Interviewer: The target is the UPF0336 protein SacxiDRAFT_1657 from Actinomycetes: MVVDGLRPHCPRPTAASAAPEAGSLPFVPLDPSFAGRTYPPTTTYEVSRAKIAEFAEAIGDDNPLYRDPDAARSAGYPDVIAPPTFLTIINLASINAIVADPELGLDYSRMVHGDQRFTHHRPVHAGDVLRLTTHIDDVFARAGNDFLNVRADVETTAGEAVCTTHAQLVVRGE

The starting minibinder is: VRIVVRPGFVQILDGGWIEIDLRFTDDAILVALRASADEPEEVFRYDRRTGTLTPAPSPFPAR

Folding the sequences together gives this model.
């Protein structure tokens, strides 16, 4: 391919040839009626001792409840438990469901996380087999940005509630 | 309490927390922790510029 090294950037349109349209598209907020939308449950995630230990090591937490089943059982748990933020590793599925919804049409490049909450109904332990179900709890606009309050209900395959997560996603209008 | 800050998330060390509430701003991460429904939350501010973690007033609504 012959590359024109004398033109390192594209010519800019002149004002006579391509003035921007007056009244460029204004910010159009997401429809608030998307609040209440629920996505199908994820595939299952089986919590293993090895993944818990790997996570604990990566964060530098040497708590024996994450590594030693005898210590965990002595403390009254069925098996080693996960650190309190462990479910971050599957919570991304909640964000992916939102991003993948074609009716929302979100521009991922303009999206940032705001607030995040984990509310545990019990600790996660090795042997749990989990699914997560994503809900849009609220949709509103403020100062030219869209806000989505997203909830994930994390349950065992038997339907036992383990954790509820909340996240606020901010989609910039600019 | 000890925290680990990574791009896109915060991990809380020393287990026993049933509720973790995080707010990310340009200059800080606010962290509210509760060990049980009957205990008061503990709230901290992580300053992104200095890397310091200090007690802080809660920015979250009462629960």

Designer: All structures here are computed, and the binding effects estimated from them have not been checked by experiment.

Interviewer: What does V10P do in the binder's second strand?

Designer: It ranks worse than the start. Neither design has a reliable placement on the target, but proline lacks a backbone NH and may disrupt the strand.

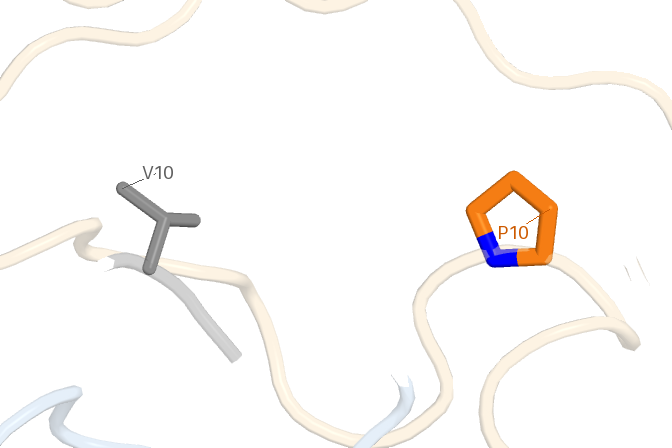
V10P, with the old binder superimposed on the new pose; close-ups show old side chains in gray, new ones in orange and any target residues in blue. Throughout, dashed lines are the polar contacts of just the one model drawn; some don't hold up in repeat predictions, and the text doesn't count them.

Interviewer: And R23H in the third strand, with R63D at the C-terminus?

Designer: The pair is predicted to be tolerated, ranking about level with the start, which remains the current lead. Removing two positive charges and adding a negative one leaves the docking uncertain.

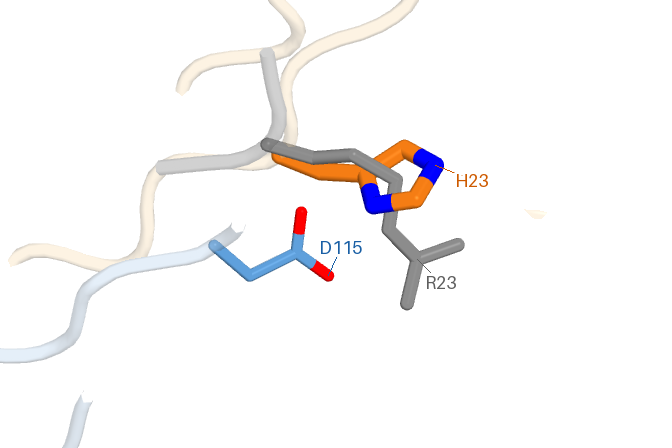
R23H with target D115.

Interviewer: What about L13I, in the second strand?

Designer: The ranking hardly moves, so leucine stays. The side chain branches differently but keeps its size and hydrophobicity, and no dependable pose emerges.

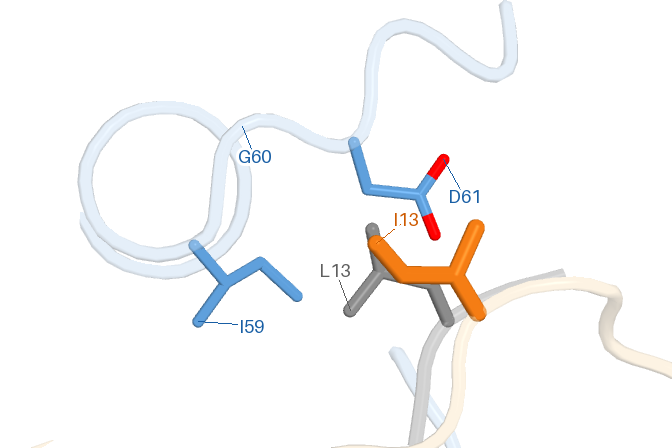
L13I with target I59, G60 and D61.

Interviewer: How does I20E fare in the third strand?

Designer: It scores below the current lead. A charge may be unwelcome in place of this hydrophobic side chain, though there are no trustworthy contacts to show it.

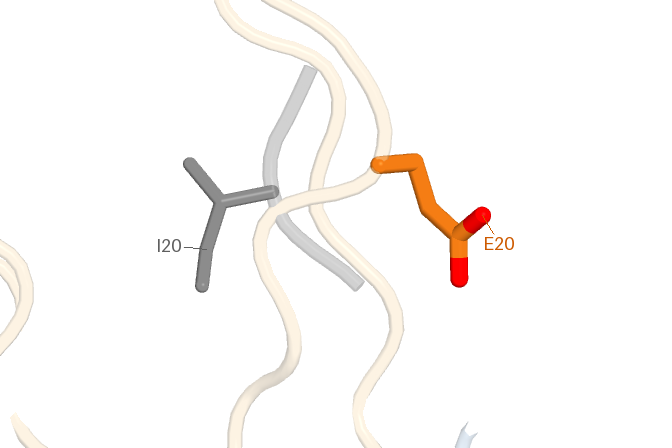
I20E, with the old binder overlaid on the new pose.

Interviewer: Back at position 13, what does L13F do?

Designer: It gives a poorer predicted binder, still without a settled pose. Since isoleucine is tolerated, the ring's bulk or shape may be the difficulty.

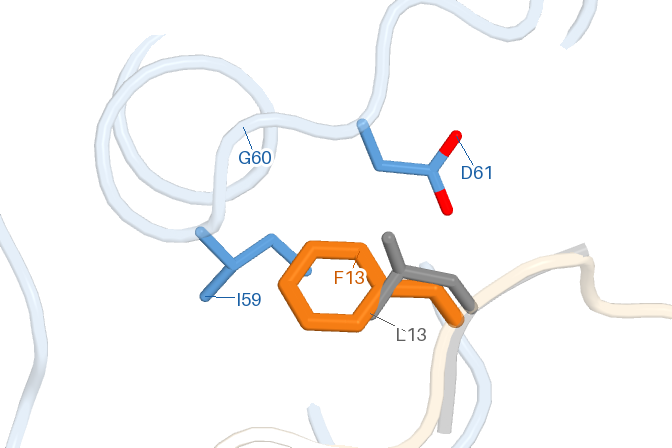
L13F with target I59, G60 and D61.

Interviewer: What about R23E and F24L together, in the third strand?

Designer: That variant ranks worse. It reverses a charge and removes an aromatic ring, and with the docking unresolved, I cannot say which matters.

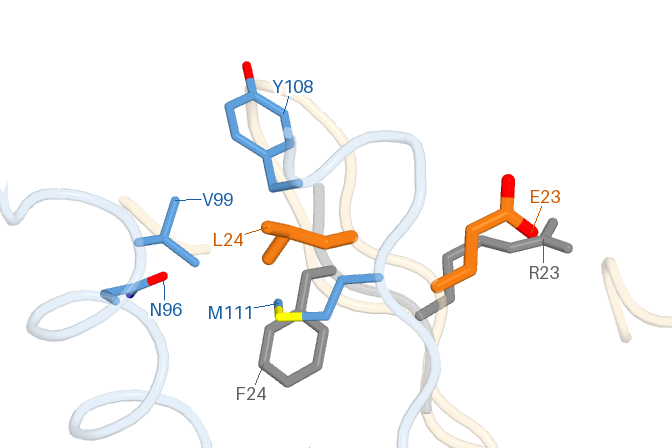
R23E and F24L, overlaid on the new pose, with target N96, V99, Y108 and M111.

Interviewer: And W17T, in the loop before that strand?

Designer: It is predicted to be damaging. Threonine offers much less packing surface than tryptophan, but no reliable contacts explain the result.

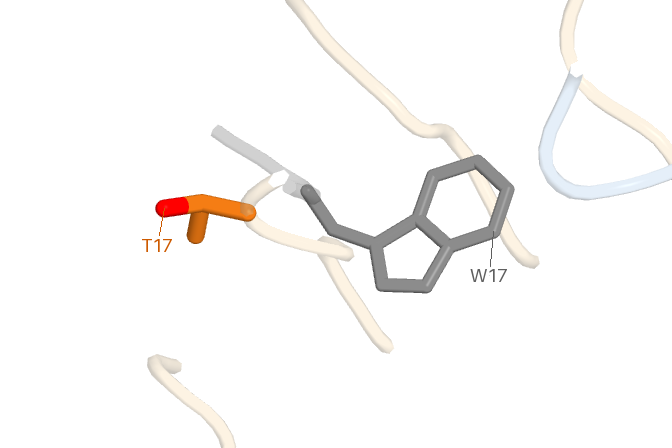
W17T, with the old binder superimposed on the new pose.

Interviewer: Next door, where the third strand begins, what does I18K do?

Designer: It scores about the same and is not kept. A flexible, charged side chain replaces a hydrophobic one, and the binder's placement stays uncertain.

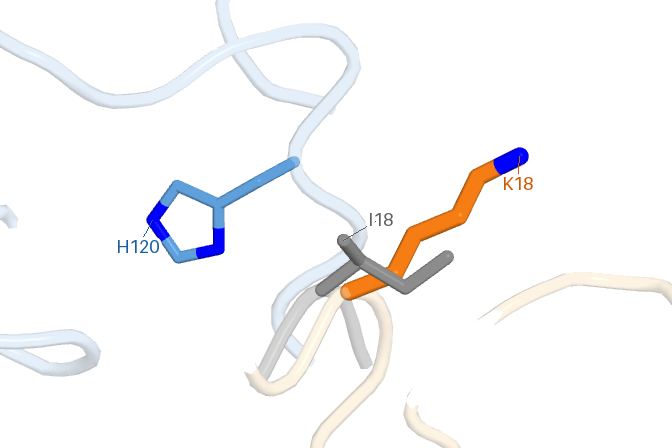
I18K with target H120.

Interviewer: How about I20W?

Designer: It ranks below the current lead, again with no convincing pose. Both glutamate and tryptophan do worse here, suggesting a preference for a moderately sized hydrophobic residue.

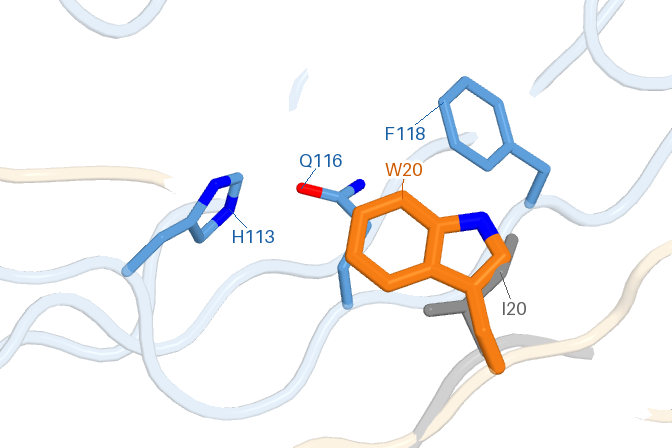
I20W, overlaid on the new pose, with target H113, Q116 and F118.

Interviewer: Further along that strand, what does L22I do?

Designer: The modelled interaction gets stronger, making this the current lead. A credible pose appears, with binder I22 and target Q116 hydrogen-bonded backbone to backbone. Beta-branched isoleucine favors extended conformations, so it may help the two strands pair.

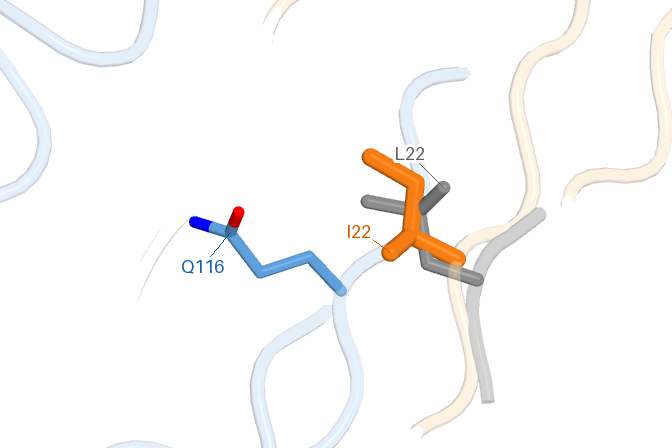
L22I, overlaid on the new pose, with target Q116.

Interviewer: What about E19L in the third strand with Y46W in the fifth?

Designer: That is a far poorer predicted binder. Beforehand, binder E19 grazes target F118 and T119, while binder Y46 rests against target P8. Afterwards, the pose is no longer reliable. The lost charge, the larger ring or both could be responsible.

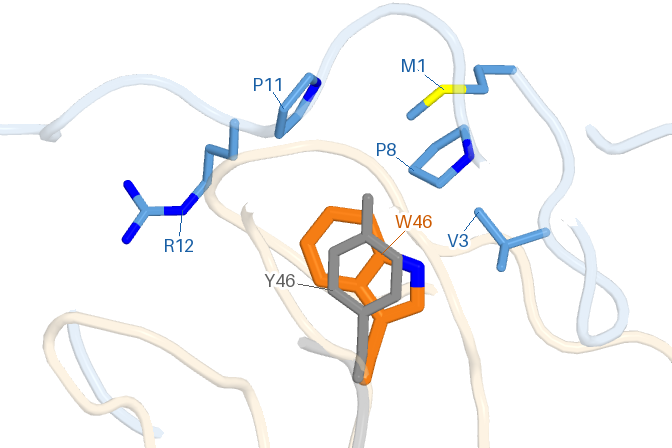
Y46W, overlaid on the earlier pose, with target M1, V3, P8, P11 and R12.

Interviewer: And the loop replacement G16Q?

Designer: It is predicted to be advantageous and is carried forward. Glycine makes no consistent contact, whereas glutamine brushes target N63, L65, Y77 and I81. The binder shifts, losing hydrogen bonds from its I12 and G15 backbones to target T85 and Y66, respectively. Glutamine's reach may help, but such light contacts do not fully explain the gain.

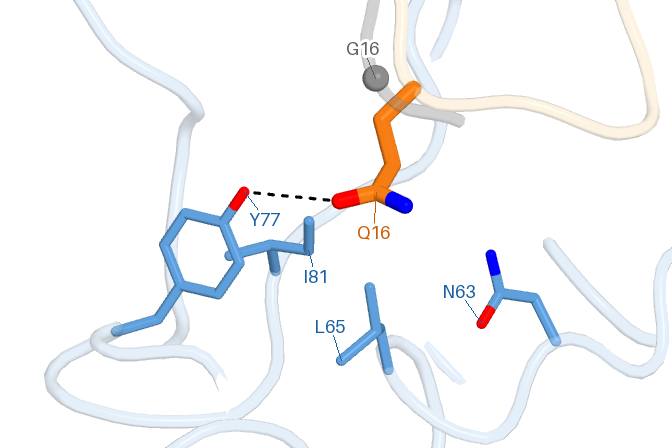
G16Q with target N63, L65, Y77 and I81.

Interviewer: What does D26P do, in the loop after the third strand?

Designer: It scores above the current lead and takes its place. Neither residue holds a contact with the target, but the pose moves. Binder F9 now lies against target T88, and binder F24 settles on target Q116, giving up packing with G114 and a backbone hydrogen bond to D115. Proline may act indirectly by stiffening the loop.

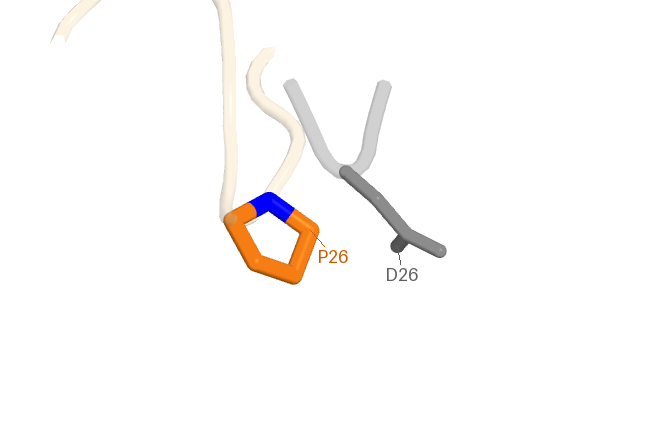
D26P, with no target residue near enough to be drawn.

Interviewer: How do L13T and R63S fare together?

Designer: They rank far worse. Threonine still touches target I59 and D61, though it is less hydrophobic than leucine. Serine loses arginine's packing against target R117, along with the nearness of like charges. The pose shifts: binder F9 leaves target T88, binder R23 loses its salt bridge to target D115, and binder F24 moves from target Q116 back to G114 and D115. That rearrangement may explain the drop, but neither replacement can be singled out.

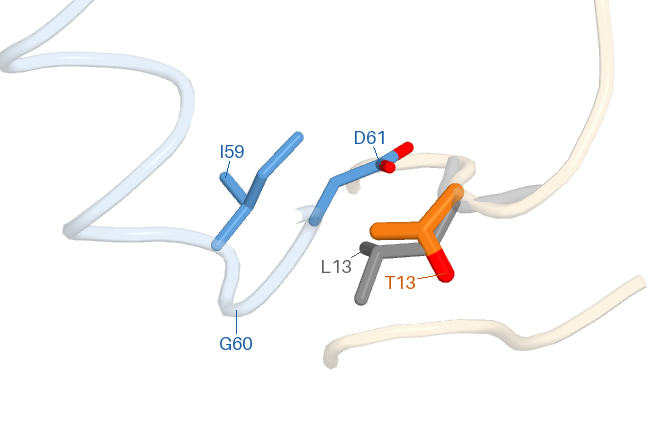
L13T with target I59, G60 and D61.

Interviewer: What about F24L alone?

Designer: The modelled interaction gets weaker, so phenylalanine stays. It sits against target Q116, whereas leucine only skims H113 and G114. Binder F9 also loses target T88. The broad ring probably helps hold the binder's orientation.

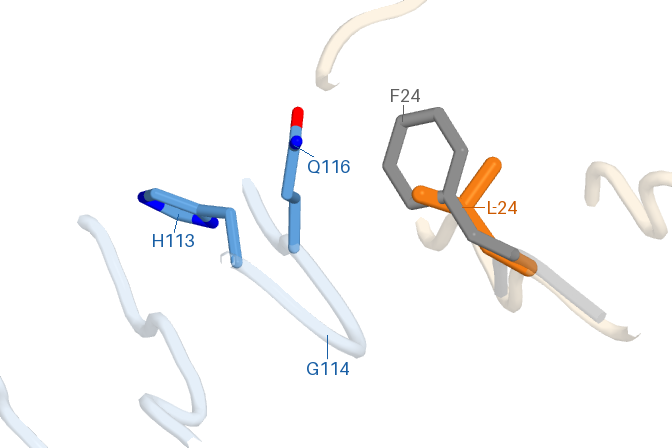
F24L with target H113, G114 and Q116.

Interviewer: And Q11H in the second strand, combined with I18K?

Designer: This is a better predicted binder, and both are kept. Like glutamine, histidine lies against target F55 and I59 and hydrogen-bonds to T85; its polar ring may suit that mixed surface. Lysine preserves the backbone pairing with target H120, while the other hydrogen bond there now runs from its side chain to H120's backbone. Binder Q16 gains a hydrogen bond to target A82's backbone, and binder W17's backbone gains one to H120. I18K alone is neutral in the starting design, but that lacks a settled pose, so the credit here stays open.

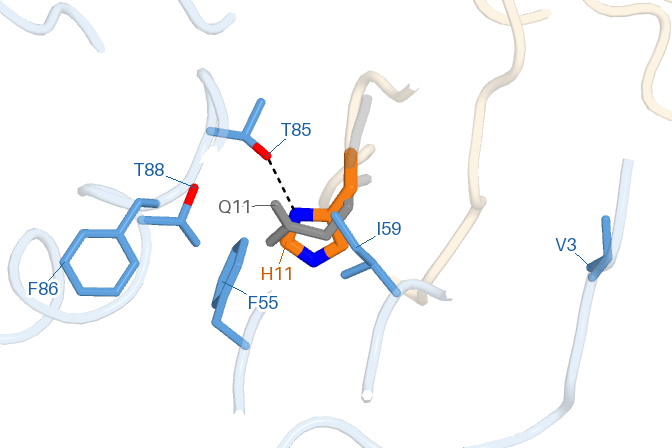
Q11H with target V3, F55, I59, T85, F86 and T88.

Interviewer: What happens with D21R in the third strand, plus R63L?

Designer: The variant ranks better and becomes the current lead. Position 21 loses its salt bridge to target R117 but still lies against it. Leucine at 63 only brushes R117, giving up arginine's packing and its hydrogen bond to target T119, but also removing a like charge. Binder E19 gains a salt bridge to R117 and a hydrogen bond to T119, while binder I12 loses its packing with target T85. Less repulsion at the tail and E19's new role may outweigh the losses, though the two replacements cannot be separated.

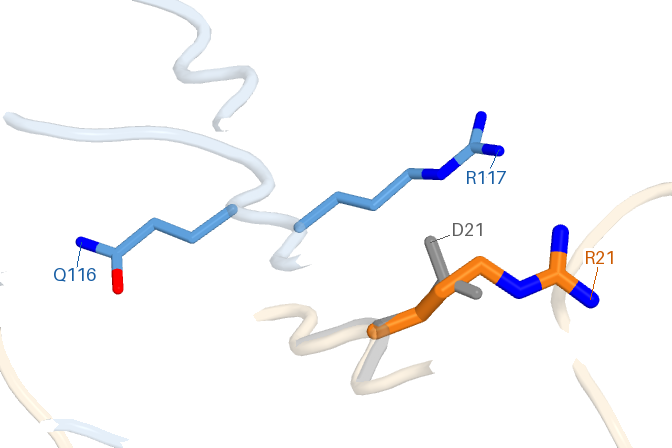
D21R with target Q116 and R117.

Interviewer: Which design is best overall?

Designer: The one carrying Q11H, G16Q, I18K, D21R, L22I, D26P and R63L. It ranks far better than the start, and its interface is predicted with confidence: VRIVVRPGFVHILDGQWKEIRIRFTPDAILVALRASADEPEEVFRYDRRTGTLTPAPSPFPAL

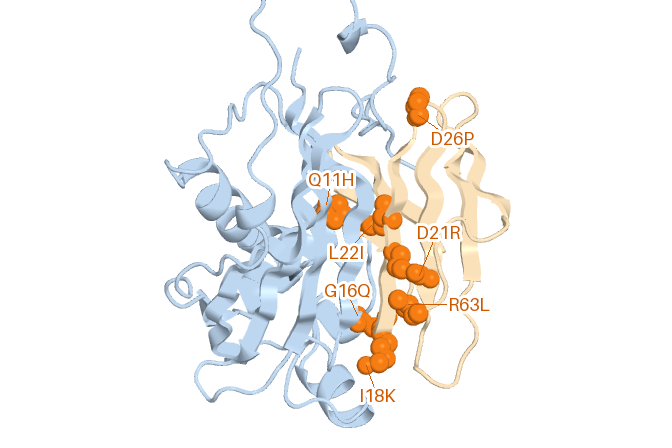
The final complex, with the target pale blue, the binder pale orange and side chains that differ from the start as orange spheres.

Interviewer: What does this target want from a binder?

Designer: The predictions favor strand pairing, with the backbones of binder K18, I20 and I22 bonded to target H120, F118 and Q116. Isoleucine suits position 22 and also 20, where it nestles against target P84 and F118. Complementary charges accompany this pairing: binder E19 meets target R117, and binder R23 meets target D115.

Around that strand, they favor aromatic residues at binder positions 9, 17 and 24, against target T88, P84 and Q116. A polar side chain that also packs suits position 11, by target F55, I59 and T85, and a medium hydrophobic one suits 13, by target I59. In the binder's loops, glutamine at 16 reaches target Y66, I81 and A82, while proline at 26 helps without touching.

They disfavor proline at binder position 10, phenylalanine at 13, glutamate or tryptophan at 20, and losing the rings at 17 or 24. The large predicted penalties, for E19L with Y46W and for L13T with R63S, warn against those pairs without showing which member is responsible.